Designing an antibody Fv against a HicA family toxin

How does a binder cover a surface where opposite charges sit side by side? This site on a bacterial HicA family toxin, from a type II toxin-antitoxin system, mixes arginines and aspartates with histidines, exposed backbone and a few nonpolar side chains. A charge that suits one neighbour may repel the next, and polar groups stripped of water need new partners.

The target sequence is: MSRLPAVSARMMIKFLEHLGFTKSRQRGSHIFFRHPDGRTATIPDHLGEDLGRGIMNKILHDADVKREVFLDWLKKKKSSD

The starting Fv is: VH: QVQLQQWGAGLLKPSETLSLTCAVYGVSGRLRAVYWIRQPPGKGLEWIGEIDGNGITFYNPSLKSRVTISVDTSKNQFSLKLSSVTAADTAVYYCARNDYIPDSPLGSGLAIWGQGTMVTVSS VL: DIQMTQSPSSLSASVGDRVTITCRASQSVNIYLNWYQQKPGKAPKLLIYAASNLQSGVPSRFSGSGSGTDFTLTISSLQPEDFATYYCQQTNGDVITFGQGTKLEIK

Numbering runs sequentially along each chain, and binder residues are marked VH or VL. Every structure and effect here comes from computer prediction, so real binding may differ. Each candidate is compared with the parent sequence, the best design up to that point.

1. VH F58 rests against target R34 and T40, while VH P102 only grazes target D64. Would the Fv bind better or worse after VH F58L/P102N? Prediction: worse. The candidate has no reliable pose from which to read contacts. Losing a flat ring or a loop-stiffening proline could be responsible, but the paired swaps cannot be separated here.

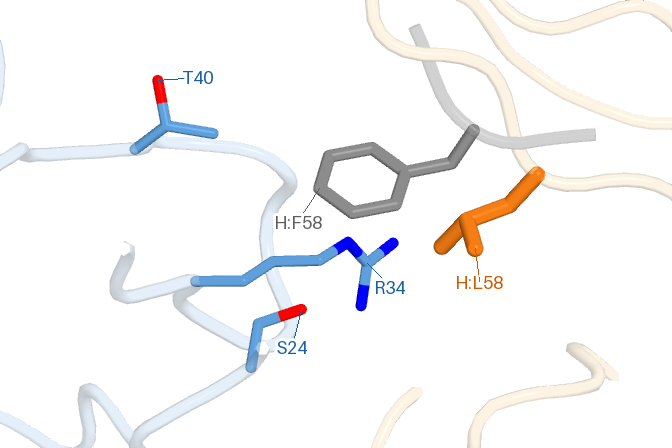
VH F58L beside target S24, R34 and T40, with the old side chain gray, the new one orange and target residues blue. Only one of the repeated predictions is pictured each time, with dashes for its possible hydrogen bonds; the discussion ignores those that don't recur across predictions.

2. VH R32, in CDR-H1, forms a salt bridge with target D64. Could VH R32G boost binding? Prediction: no, it likely reduces binding sharply. No dependable placement emerges. Glycine removes a long, positive side chain and frees the backbone, so the cost may lie in loop shape as much as in charge.

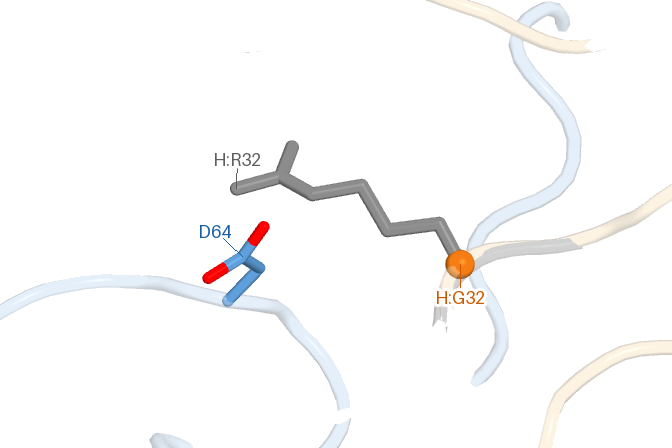
VH R32G near target D64, with the candidate laid onto the parent's pose.

3. VH R30 lies against target H61 and D64, hydrogen bonding to the histidine's side chain and backbone and pairing with the aspartate's charge. VH D52 hydrogen bonds to target T40. Is VH R30G/D52Q harmful or helpful to the complex? Prediction: very harmful. The pose becomes uncertain. Glycine cannot replace the arginine's contacts, and glutamine may be too long for position 52, though neither swap can be blamed individually.

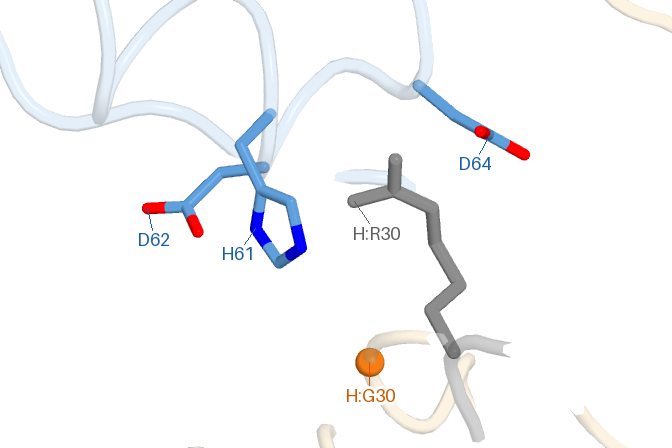
VH R30G beside target H61, D62 and D64.

4. In CDR-H3, VH N98 brushes target D37 and VH Y100 leans on target D64. What does VH N98R/Y100H do to affinity? Prediction: nothing meaningful; affinity holds steady. The arginine forms a salt bridge with target D64 and lies against D37 and R39, while the histidine makes no lasting contact. The new attraction may be offset by repulsion from target R39 or by the missing tyrosine. The parent sequence stays.

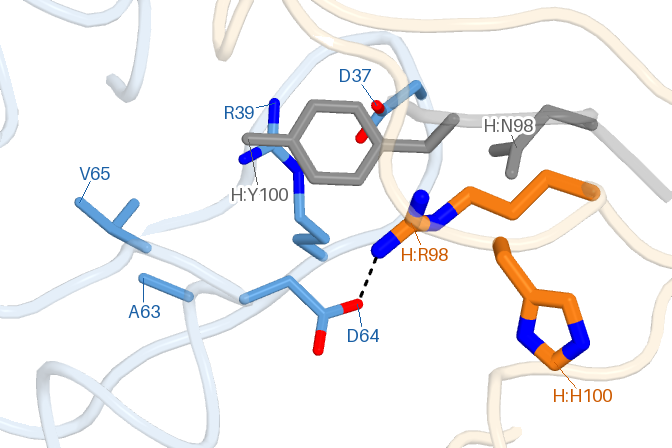
VH N98R/Y100H near target D37, R39, A63, D64 and V65.

5. VH Y35 hydrogen bonds to the backbone of target D37 and G38, in a loop. Could VH Y35I cost the binder some of its grip? Prediction: yes, the grip loosens greatly. The model cannot place this candidate with confidence. Isoleucine has neither the tyrosine's reach nor its hydroxyl, which probably leaves that stretch of backbone without a partner.

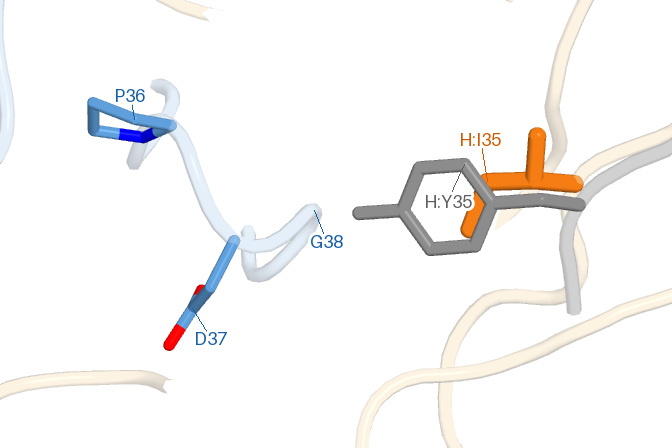
VH Y35I beside target P36, D37 and G38.

6. VH Y100 sits against target D64. What happens to binding with VH Y100S alone? Prediction: it is roughly unchanged. Serine has no steady contact with the target, and VH R32 now lies near the like charge of target R39. Since histidine was also tolerated, the ring seems to contribute little in this parent sequence, which is retained.

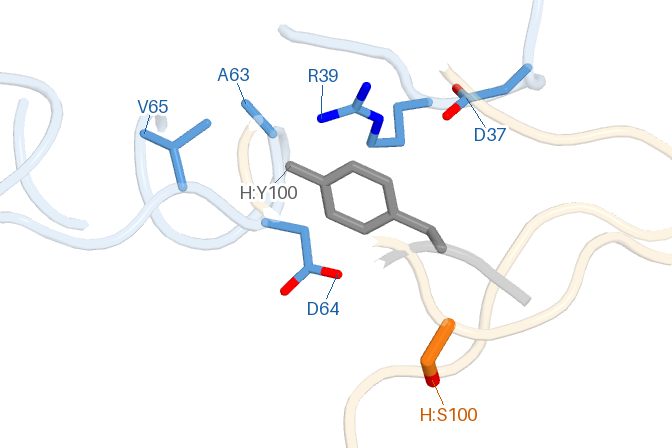
VH Y100S near target D37, R39, A63, D64 and V65.

7. VH R30 engages target H61 and D64, and VL G93, in CDR-L3, just reaches target R34. Would binding be better or worse after VH R30Y/VL G93K? Prediction: worse. There is no trustworthy pose. Tyrosine gives up the charge that complements target D64, and lysine brings a positive charge toward target R34, so either could account for the decline.

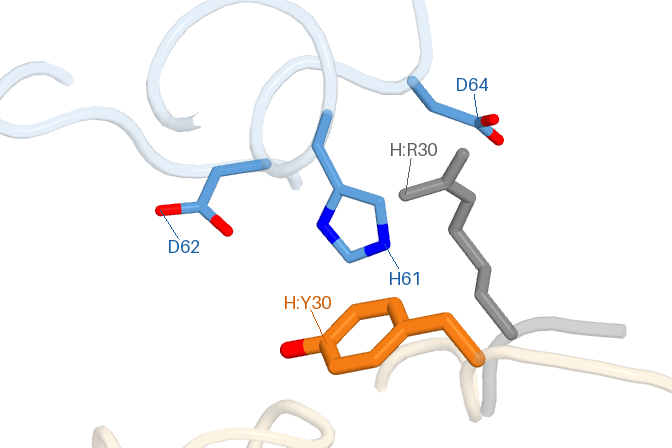
VH R30Y near target H61, D62 and D64, with the candidate overlaid on the parent's pose.

8. VH D52, in CDR-H2, hydrogen bonds to target T40, and the backbone of VL D94 bonds to target R34. Could VH D52N/VL D94E strengthen binding? Prediction: yes, and by a large margin. VH N52 keeps the bond to T40 and adds one to the backbone of target G38, while VL E94 preserves the backbone bond to R34. Nearby, VH N54 gains bonds to the side chain of target T40 and the backbone of T40 and D62, although VH R32 loses its salt bridge. An amide can donate hydrogen bonds where a carboxylate cannot, which may explain the richer network, but the credit belongs to the pair. This candidate becomes the parent sequence.

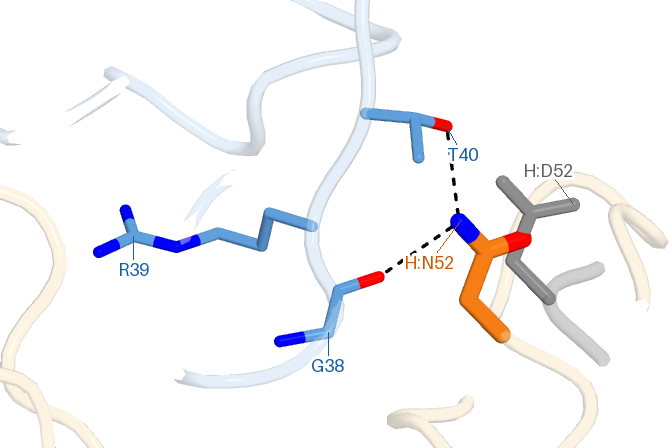
VH D52N beside target G38, R39 and T40.

9. VH P105, in CDR-H3, nestles against L19 on a target helix. Does VH P105T harm or help the complex? Prediction: neither; it is roughly neutral. Threonine still meets L19, and its backbone bonds to target H35. VH T57 and F58 pick up target R25 and VH R32 regains target D64, but VH N52 loses its bond to target G38 and VH N54 its bonds to T40. These shifts may cancel, and the swap is not kept.

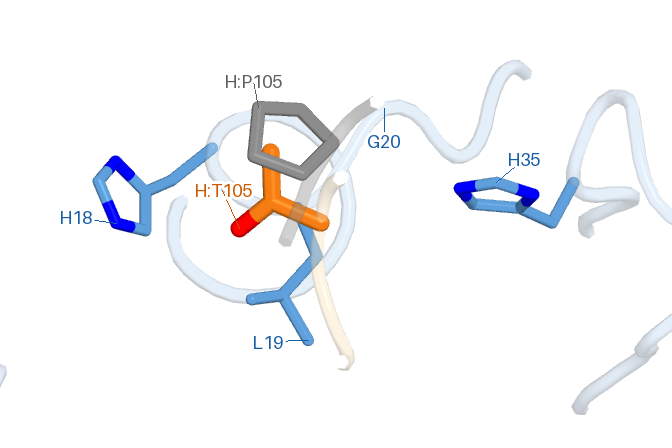
VH P105T near target H18, L19, G20 and H35.

10. VH F58 now covers target F32, R34 and T40, on the target's strands. What does VH F58L by itself do to affinity? Prediction: lowers it greatly. As in the first candidate, no convincing pose is found, and this time the swap is isolated. Leucine is also nonpolar, so the likely requirement is a broad aromatic face that can lie against both a phenylalanine and an arginine.

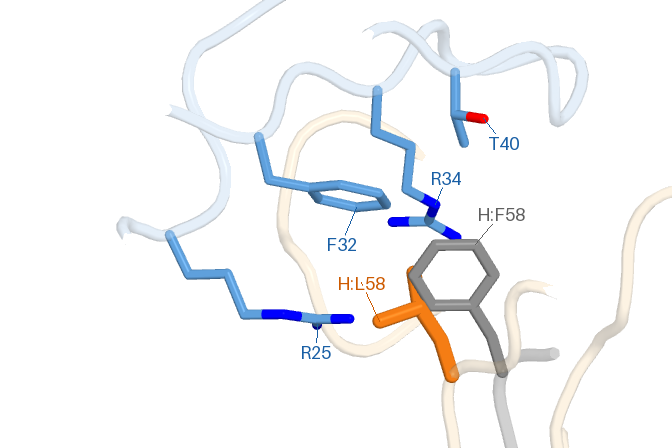
VH F58L beside target R25, F32, R34 and T40.

11. VL G93 makes only glancing contact with target R34. Could VL G93S weaken the binder's grip? Prediction: no, the grip tightens. The backbones of VL T91, N92 and S93 all now hydrogen bond to R34, and VL E94 trades its backbone bond there for a salt bridge with target R25. VH E50 loses its salt bridge to R34, and VH Y35 its bond to target G38. Since the new bonds to R34 use backbone, serine probably acts by shaping the loop around the arginine. The swap joins the parent sequence.

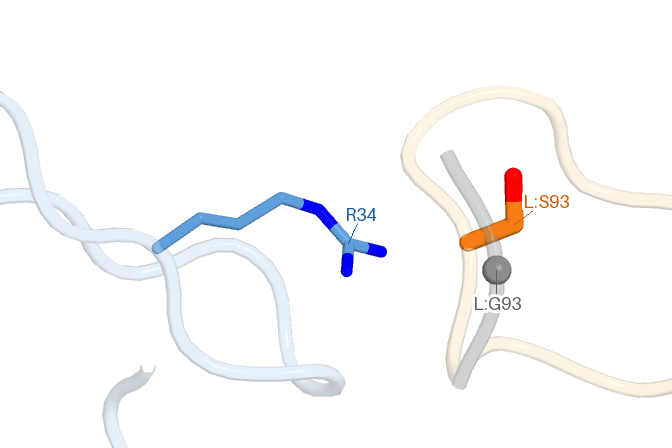
VL G93S beside target R34.

12. VL Y32, in CDR-L1, lies against target P36. What happens to binding if we go with VL Y32Q? Prediction: it gets much weaker. Glutamine still touches P36, but a flexible polar chain is probably a poor substitute for an aromatic face against proline. VH R30 also loses a bond to target H61, and VH N54 its bonds to T40. Salt bridges gained from VH R30 and R32 to target D64 do not appear to compensate.

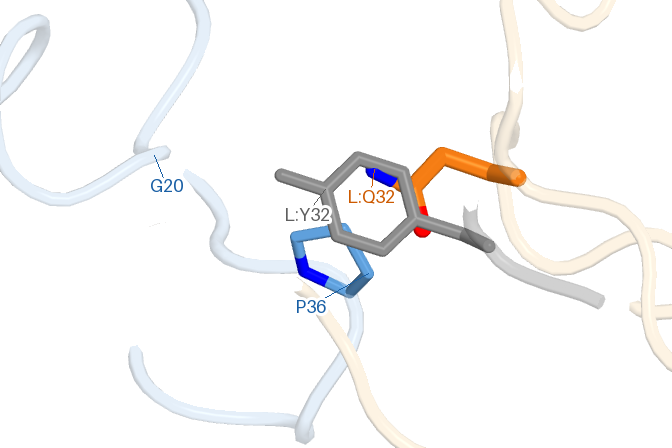
VL Y32Q near target G20 and P36.

13. VH N52 bonds to target G38 and T40, while VL E94 bonds to target S24, pairs with R25 and rests on R34. Would the Fv bind better or worse after VH N52D/VL E94D, which restores both starting residues? Prediction: much worse. VH D52 keeps only T40, and VL D94 keeps S24 but pairs with R34 in place of R25. Several starting contacts return, including VH E50 with target R34, yet VH N54 loses its bonds to T40. The amide, the longer acid or both seem to matter, again without being told apart.

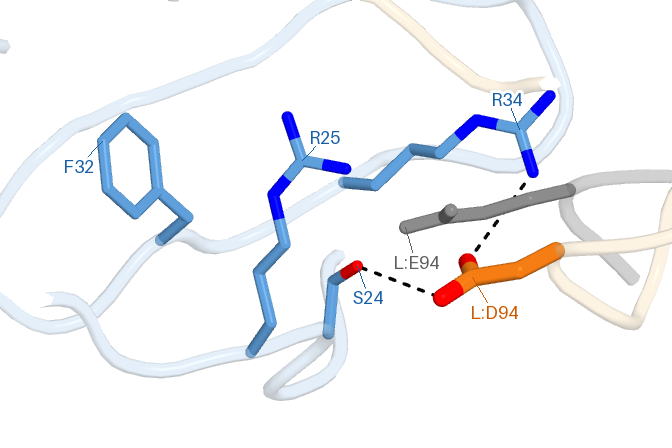
VL E94D near target S24, R25, F32 and R34.

14. VH D103 touches target V69, and VH P105 touches target L19 and bonds through its backbone to H35. Could VH D103G/P105T boost binding? Prediction: no, binding likely stays level. Glycine exchanges the V69 contact for a backbone-to-backbone bond with target D64, and threonine keeps the proline's contacts. VH R30, Y35 and N54 gain polar contacts, while the bonds from VH N52 to target G38 and VH N54 to T40 disappear. This part of CDR-H3 appears adaptable, and the parent sequence is unchanged.

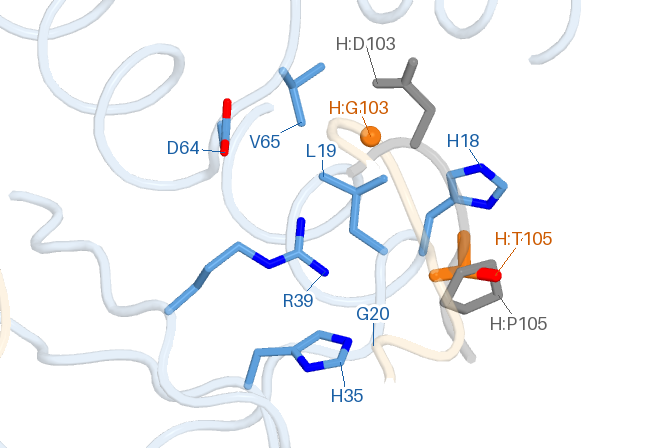
VH D103G/P105T near target H18, L19, G20, H35, R39, D64 and V65.

15. VH R32 has no steady target contact in the current parent sequence. Is VH R32K harmful or helpful? Prediction: neither; it is about neutral and is not carried forward. Lysine makes no lasting contact either. Set beside the earlier glycine result, this suggests that length, charge or backbone restraint matters more than a particular salt bridge, although the two swaps had different parents.

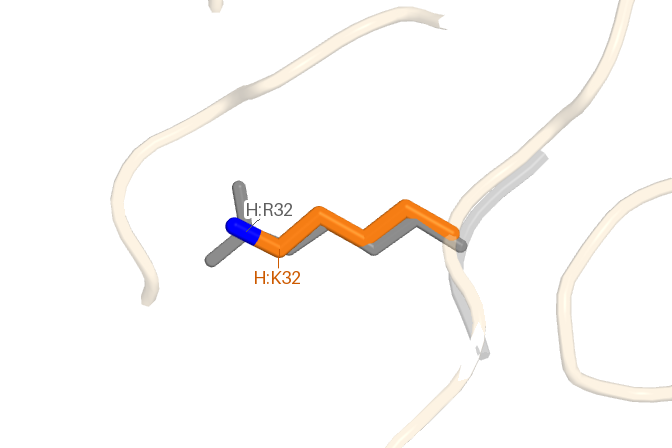
VH R32K, with no target residue close enough to be drawn.

16. VH S104 skims target L19, H35 and R39, and VL Y32 rests on target P36. What does VH S104K/VL Y32R do to affinity? Prediction: lowers it steeply. Lysine only brushes L19 and H35, and arginine still meets P36. Much as with VL Y32Q, salt bridges to target D64 appear while bonds to target H61 and T40 are lost. That resemblance points toward the missing ring, though the lysine may contribute.

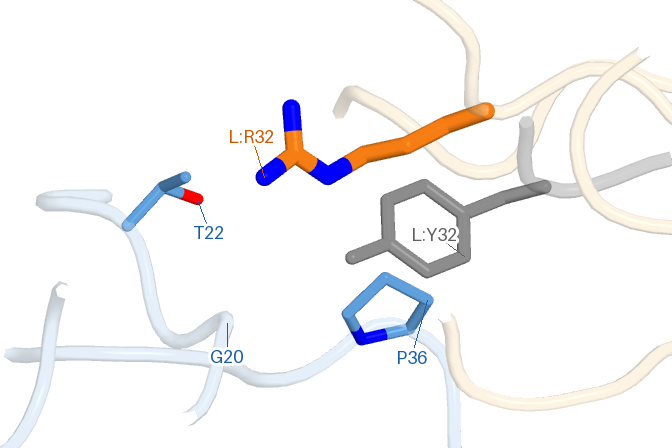
VL Y32R near target G20, T22 and P36.

The best design overall is candidate 11, carrying VH D52N and VL G93S/D94E. It is predicted to bind far better than the starting Fv, with moderate confidence in the modelled interface.

Its sequence is: VH: QVQLQQWGAGLLKPSETLSLTCAVYGVSGRLRAVYWIRQPPGKGLEWIGEINGNGITFYNPSLKSRVTISVDTSKNQFSLKLSSVTAADTAVYYCARNDYIPDSPLGSGLAIWGQGTMVTVSS VL: DIQMTQSPSSLSASVGDRVTITCRASQSVNIYLNWYQQKPGKAPKLLIYAASNLQSGVPSRFSGSGSGTDFTLTISSLQPEDFATYYCQQTNSEVITFGQGTKLEIK

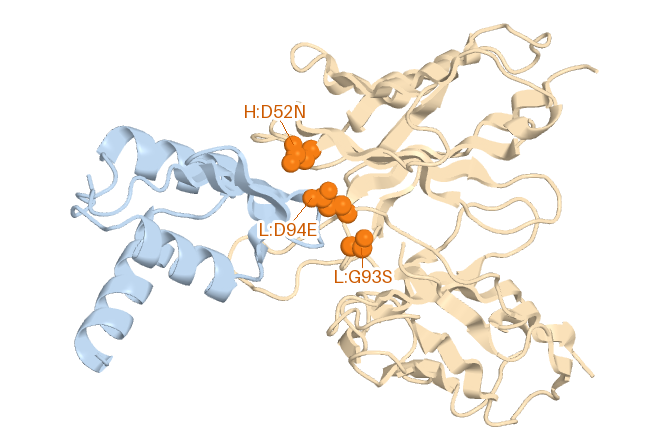
The whole final complex, with the target pale blue, the binder pale orange and side chains that differ from the start as orange spheres.

So what does this target want from a binder? The predictions favor aromatic side chains at three places: VH F58 over target F32, R34 and T40, VL Y32 against target P36, and VH Y35 with its hydroxyl available to the backbone of target D37. They favor the neutral amides VH N52 and N54 around target G38, T40 and D62, together with the longer acid VL E94 reaching target S24 and R25. A small serine at VL 93 appears to help the CDR-L3 backbone hold target R34. VH R30 is worth keeping against target H61, although it was only ever changed alongside another residue, and VH 32 accepts arginine or lysine.

The predictions are more permissive at VH 98, 100, 103 and 105, where the swaps tried bring little net change. They argue against non-aromatic replacements for the three key rings, glycine at VH 32, and returning VH 52 and VL 94 to aspartate together. Extra salt bridges to target D64 bring no evident gain in predicted affinity, so well-fitted rings and hydrogen bonds to backbone look like the better priorities.